Student: What is the target, and where does the binder sit?

Tutor: It is a putative repeat protein of the TIGR01451 family from Povalibacter, possibly just one domain. Our nanobody covers a loop and its neighbouring strands. All structures and outcomes here come from computational prediction, not measurement.

Student: Here are the sequences, each numbered sequentially, without an antibody scheme.

Target: MKSRATSDERRAVSQKGLMAAVTLGLCLSASARAQNCIELTTTAESEQQYVNEQGKKATRLVPLDKPVPGSEVVWTITAKNTCAKAVEHVVIANPVPEHMTYVASSAMGTGTDITYSVDGKEFKAAAALTSTHDGAVQPAKPDEYRAVRWSYAASFAPGSTAFVRYRARVD

Starting nanobody: QVQLQESGGGLVQPGGSLRLSCAASGSTLSSYDMGWYRQAPGKQRELVAAIDTDGNTFYADSVKGRFTISRDNAKNTVYLQMNSLKPEDTAVYYCTANNSDESPSYWGQGTQVTVSS

Here is the predicted structure of the unmutated complex.
């Protein structure tokens, strides 16, 4: 288990929110990242290639099935405003799960500003993020990222929904 | 820097269709996630549709089955096909682009869509 007790969307949350195979807990620390009435749902999926009706290669997301080292997992966090009022300054933060490595340039969040952290504490845009090796400060590499944060520029109207994504590879 | 320009808005009767275009300049869109937001009078801006660099899409519940987002990287353009339009779809529609390595996100100036008899 690594169930996210505070981040579980225990009501109508689908079974996809329970990621047993990695078992380390796909916990979203939702309490500080969302208002009480901002509903977060997390899903784990993989990218499947297929040939469409025009005979061309295409991709789609399908439920994650039996990940192994080297598997790339697509994490989607969907946010829904169930409040009666618009909510401003919505921030979603998600740690990269233990035993997974962030896939470079994979974070997505239309209408958001995306920042990263190497220690889970300080967040900066990728171009400004640094890490220290043997006393020397240098640009952080994407495989050092331990958290991703999305900050919405627009407020959330009541009943509206948005989503963010990133990819991580199983170590 | 990326500049985004929306077009294709206008006045349409309920049940009608419109196709919005978002043309980009200053950089190629192939490395950007693209989306459409809308803002109705007196309301907050809300996400309508998004498409990532691999072509995976997302739609707000209110538009699923009626709207289709697509991208044409060769033309450096993103589209929003809007079918079965309702008066509730009346809004200014904004195109947005973001890249995981750049901040802040880019926004267009918007195009007006009015659905009225």
């Amino acid at each position: 288990m690594k169930s996210r007790a505070t981040s579980d969307e225990r009501r109508a949350v689908s079974q996809k929110g329970l990621m047993a195979a990695v078992t380390l807990g796909l916990c979203l620390s939702a309490s500080a990242r969302a208002q009480n009435c901002i509903e977060l749902t997390t899903t784990a999926e993989s990218e499947q290639q297929y040939v469409n009706e025009q005979g061309k290669k295409a991709t789609r997301l399908v439920p994650l099935d039996k990940p192994v080292p080297g598997s790339e997992v697509v994490w989607t966090i969907t946010a829904k405003n169930t409040c009666a009022k618009a909510v401003e300054h919505v921030v979603i933060a998600n740690p990269v799960p233990e035993h997974m490595t962030y896939v470079a340039s994979s974070a997505m969040g239309t209408g958001t500003d995306i920042t990263y952290s190497v220690d889970g504490k300080e967040f900066k845009a990728a171009a400004a993020l640094t890490s220290t090796h043997d006393g020397a400060v240098q640009p952080a590499k994407p495989d050092e990222y331990r958290a991703v944060r999305w900050s919405y520029a627009a407020s959330f109207a009541p009943g509206s929904t948005a989503f963010v994504r990133y990819r991580a590879r199983v170590d | 820097q990326v500049q985004l320009q929306e077009s294709g808005g206008g006045l349409v009767q309920p049940g009608g269709s419109l196709r919005l275009s978002c043309a980009a300049s200053g950089s190629t869109l192939s490395s950007y996630d693209m989306g459409w937001y809308r803002q109705a009078p007196g309301k907050q801006r809300e996400l309508v549709a998004a498409i990532d660099t691999d072509g995976n899409t997302f739609y707000a519940d209110s538009v699923k089955g009626r709207f289709t987002i697509s991208r044409d990287n060769a033309k450096n353009t993103v589209y929003l096909q809007m079918n079965s339009l309702k008066p509730e779809d009346t809004a200014v529609y904004y195109c947005t682009a973001n890249n995981s390595d750049e901040s802040p996100s880019y926004w267009g100036q918007g195009t007006q869509v009015t659905v009225s008899s």

What is D52→L + N56→R, in the binder's CDR2, likely to do to binding?

Tutor: Likely diminish it. Position 52 stays at the fringe of target R165. R56 trades contact with target L61 for a salt bridge to E45, but lies near positive R165, and binder D54 loses its bridge to target R167. Extra positive charge may suit this patch poorly.

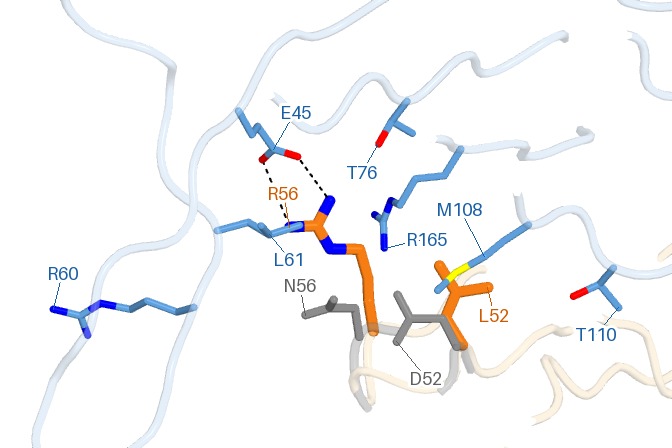
D52→L + N56→R near target E45, L61 and R165, with old side chains gray, new ones orange and target residues blue. Only one of the repeated predictions is pictured each time, with dashes for its possible hydrogen bonds; some don't hold up in repeat predictions, and the text doesn't count them.

Student: Is predicted binding enhanced by N56→R + S100→I?

Tutor: No, greatly diminished, with no reliable placement of the binder. In the parent sequence, CDR3's S100 nestles against target S105 and A107 and hydrogen-bonds to the S105 backbone and, through its own backbone, to Y116. Isoleucine might crowd that spot, but R56 is also suspect.

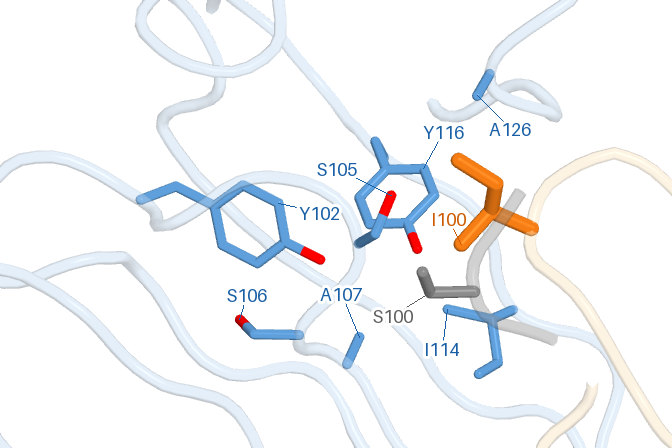
S100→I beside target S105, A107 and Y116.

Student: Does F58→Y + S100→P retain, exceed or fall short of the parent sequence's predicted binding?

Tutor: It retains it, so the parent sequence stays. CDR2's Y58 still rests on target F163. Proline loses the hydrogen bond to target S105 but keeps the packing and the Y116 bond, suggesting that a compact fit matters more than the hydroxyl.

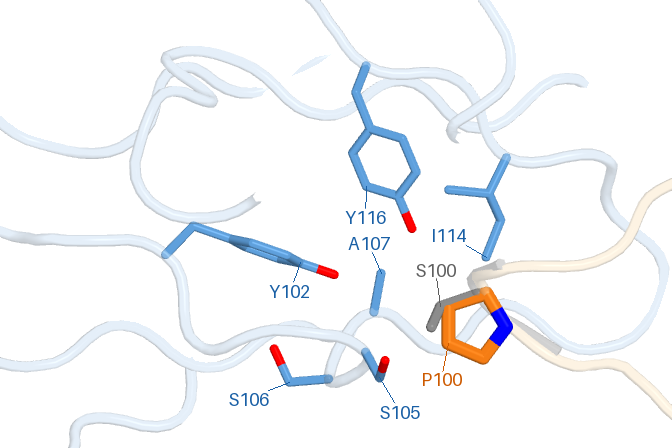
S100→P beside target S105, A107 and Y116.

Student: What is A50→L + S100→G likely to do?

Tutor: Likely diminish binding sharply; no dependable complex emerges. CDR2's small A50 lies against target F163, where leucine may not fit, while glycine removes the side chain touching target S105 and A107. Either could be responsible.

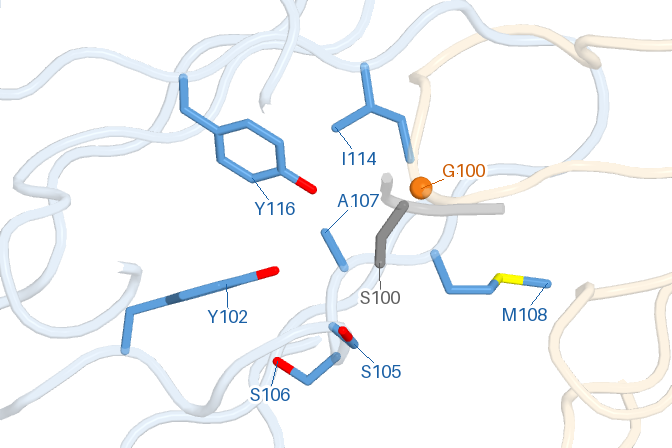
S100→G, laid onto the earlier design's pose, near target S105, A107 and Y116.

Student: Is predicted binding enhanced by S103→G + S105→N in CDR3?

Tutor: Yes, and this becomes the parent sequence. Position 103 only grazes the target either way. Binder S105 bonds to target D113 and the T112 backbone, whereas N105 lies against G111 and bonds to its backbone, which an amide suits. Binder D52 also settles onto target M108. Neither edit can take sole credit.

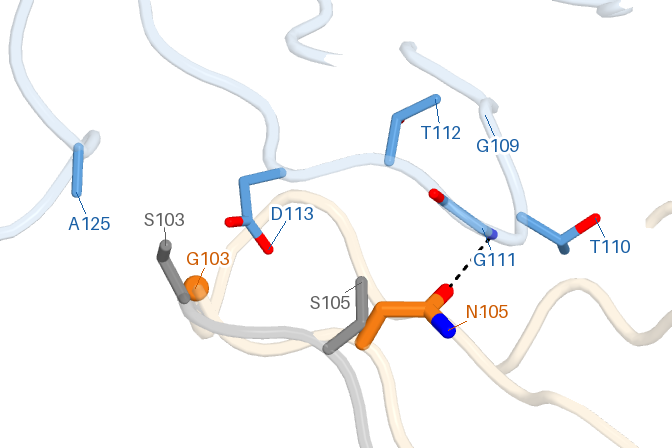
S103→G + S105→N along target G111, T112 and D113.

Student: How does D101→L compare with this parent sequence?

Tutor: Its predicted binding falls short. CDR3's D101 touches and hydrogen-bonds to target S105. Leucine cannot accept that bond and only brushes S105 and A126, so a polar partner seems preferable.

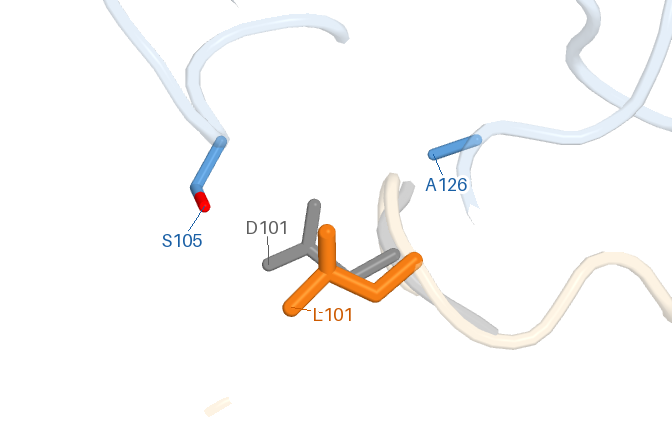
D101→L near target S105 and A126.

Student: What is D54→Y + P104→L likely to do?

Tutor: Likely enhance binding, and both are carried forward. CDR2's D54 forms a salt bridge with target R167 but sits near negative E47. Tyrosine packs against R167 instead, plausibly relieving repulsion. CDR3's position 104 remains peripheral, near target D113, though its contribution cannot be separated.

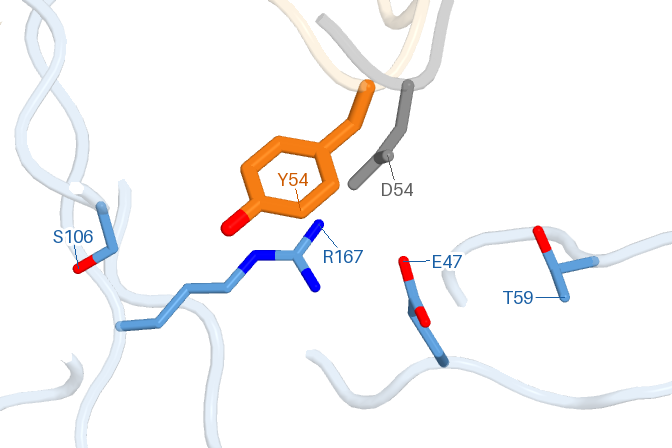
D54→Y near target E47, S106 and R167.

Student: Is predicted binding enhanced by F58→D?

Tutor: Yes, and it joins the parent sequence. Phenylalanine contacts target T161 and F163. Aspartate keeps the F163 contact and adds a salt bridge to R165, a plausible source of the gain.

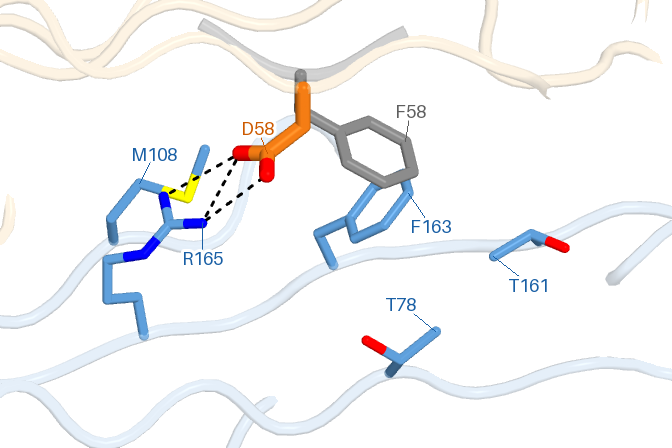
F58→D beside target T161, F163 and R165.

Student: Does A50→Y retain, exceed or fall short of that?

Tutor: It falls far short in the prediction. Alanine now only skims target M108 and T110. Tyrosine reaches M108 and F163 and hydrogen-bonds to R165, but binder Y37 loses its packing against target T110. Despite the added contacts, the ring may disturb how the loop seats.

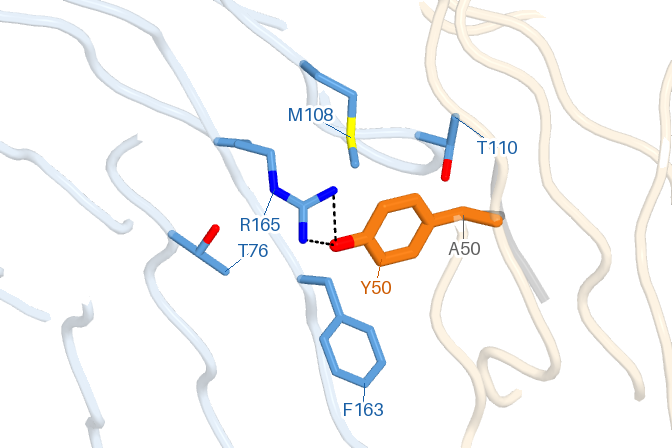
A50→Y among target M108, T110, F163 and R165.

Student: What is A50→W + D101→N likely to do?

Tutor: Likely diminish binding. Tryptophan presses against target M108, T110, F163 and R165, while N101 keeps the hydrogen bond to target S105. Binder N105 loses its packing on target T112. Bulk at 50 is again suspect, although the lost charge at 101 could contribute.

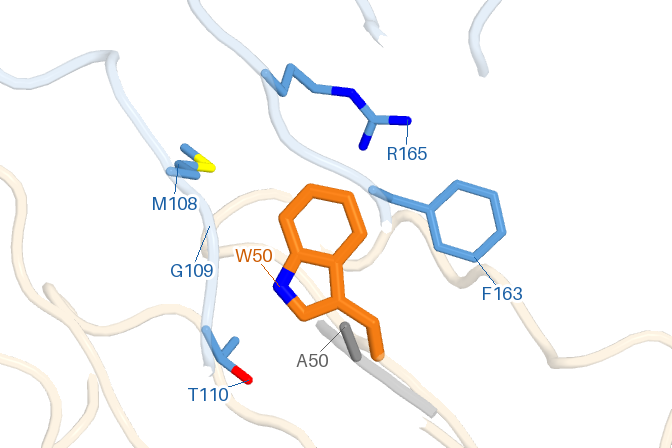
A50→W among target M108, T110, F163 and R165.

Student: Is predicted binding enhanced by D58→V + L104→M?

Tutor: No, essentially unaltered, so neither is kept. Valine retains the contact with target F163 without the R165 salt bridge, and methionine stays marginal near D113. The bridge therefore looks dispensable, and charge may not fully explain the earlier gain at 58.

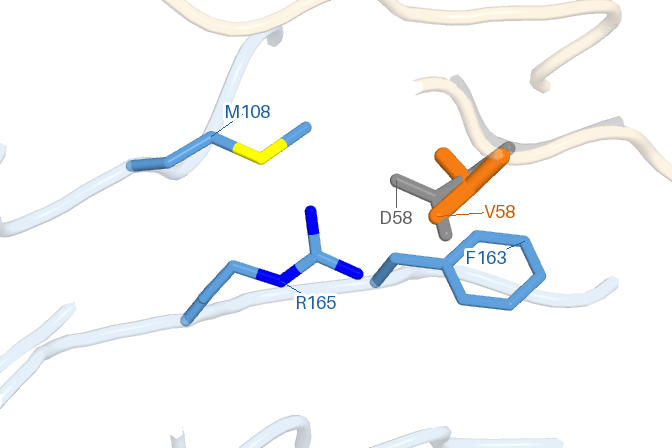
D58→V beside target F163 and R165.

Student: How does D58→L + S100→G compare with the parent sequence?

Tutor: Its predicted binding falls far short. Leucine touches target F163 and R165 without a salt bridge. Glycine keeps the backbone bond to target Y116 but loses the S105 and A107 contacts. Since valine is tolerated at 58, glycine is the likelier cause.

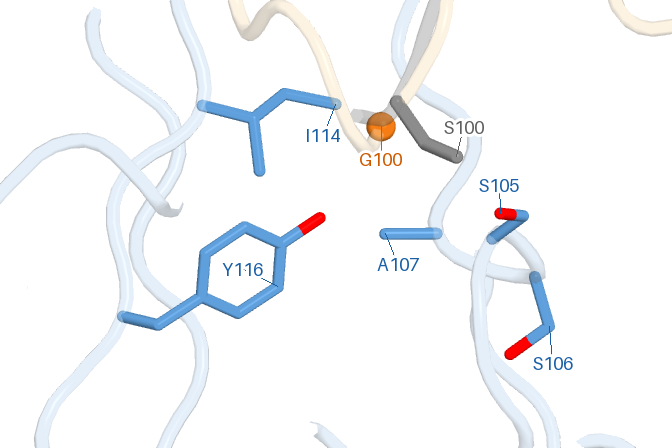
S100→G near target S105, A107 and Y116.

Student: What is D52→F + N56→K likely to do?

Tutor: Likely diminish binding severely, leaving no trustworthy pose. In the parent sequence, D52 touches target M108 and pairs with R165, while N56 rests on L61. Removing the acid and adding lysine probably works against this arginine-bearing surface.

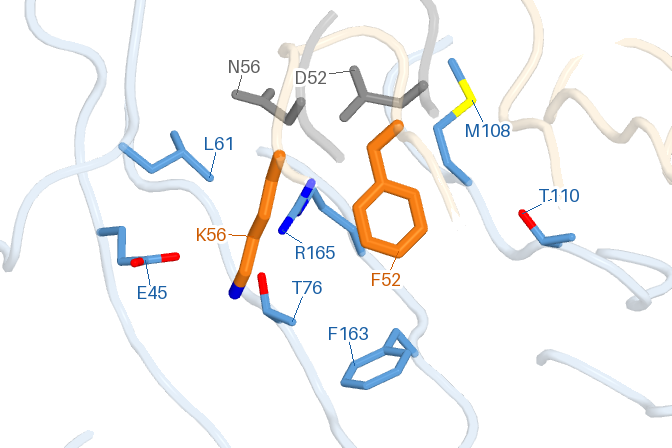
D52→F + N56→K near target L61, M108 and R165.

Student: Is predicted binding enhanced by Y59→F + D101→R?

Tutor: No, greatly diminished, and the binder's position becomes uncertain. CDR2's Y59 hardly reaches target F163, whereas D101 bonds to target S105. The long, oppositely charged arginine is the stronger suspect, though it is not tested alone.

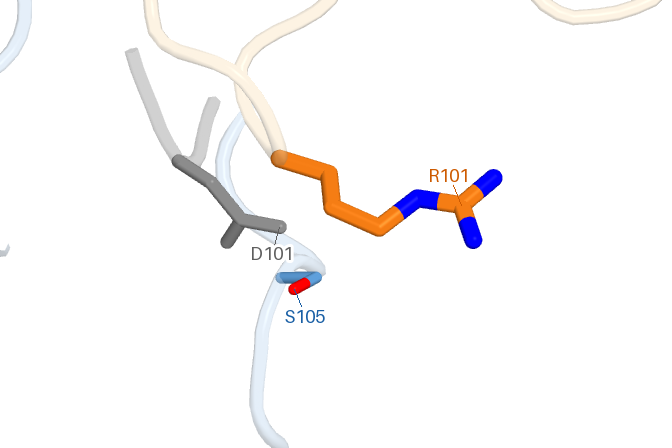
D101→R near target S105.

Student: Does D33→S + N98→Q retain, exceed or fall short of the parent sequence's predicted binding?

Tutor: It exceeds it, and both are kept. CDR1's position 33 touches target M108 either way. CDR3's N98 contacts target I114 and bonds to the T112 backbone; glutamine keeps these and also reaches the backbone of G109 and T110. Its extra length plausibly helps, though S33 may contribute.

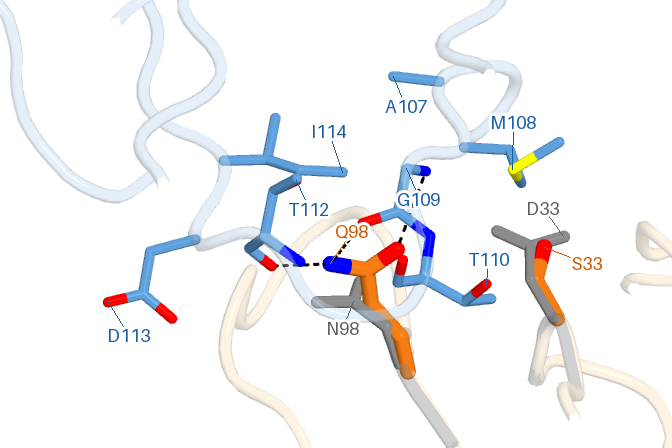
D33→S + N98→Q along target M108, G109, T110, T112 and I114.

Student: What is Y54→T + S100→E likely to do?

Tutor: Likely diminish binding substantially. Threonine replaces the ring's packing on target S106 and R167 with hydrogen bonds to E47, T59 and R167. Glutamate keeps its packing and Y116 bond but loses the bond to the target S105 backbone. Proline loses that too without harm, so size, charge or the missing tyrosine may matter more.

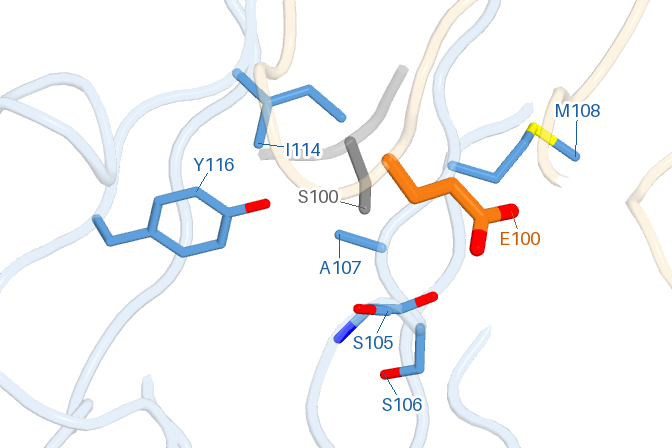
S100→E beside target S105, A107 and Y116.

Student: Which design is best overall?

Tutor: The one carrying D33→S + D54→Y + F58→D + N98→Q + S103→G + P104→L + S105→N. It is predicted to bind far better than the start, with a confidently modelled interface.

Its sequence is: QVQLQESGGGLVQPGGSLRLSCAASGSTLSSYSMGWYRQAPGKQRELVAAIDTYGNTDYADSVKGRFTISRDNAKNTVYLQMNSLKPEDTAVYYCTAQNSDEGLNYWGQGTQVTVSS

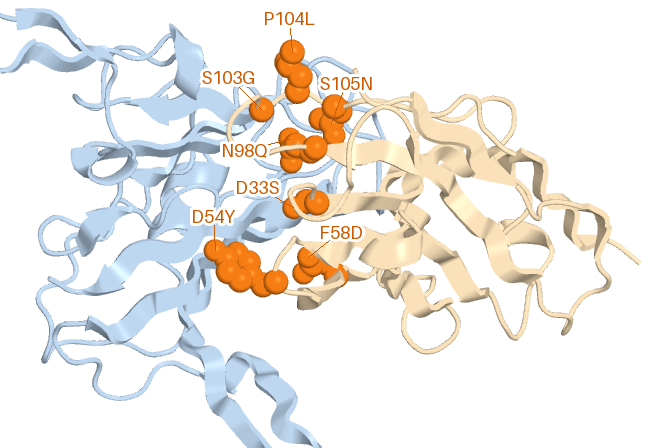
The final complex, target pale blue and binder pale orange, with side chains that differ from the start as orange spheres.

Student: What does this target want from a binder?

Tutor: The predictions favor hydrogen bonds to the exposed backbone of target G109 through T112, supplied by binder Q98, N105 and framework Y37, with framework W107 against G111. Near target S105, they favor compact serine or proline at binder 100 and aspartate at 101.

Across target F163, R165 and R167, they favor binder D52, tyrosine at 54, neutral N56, and aspartate or valine at 58. Position 50 is best left small, while 104 accepts leucine or methionine.

They disfavor bulk at 50 and leucine at 101, the clearest warnings. From paired edits only, they also argue against positive charge at 56 or 101, hydrophobic replacements at 52, and glycine, isoleucine or glutamate at 100.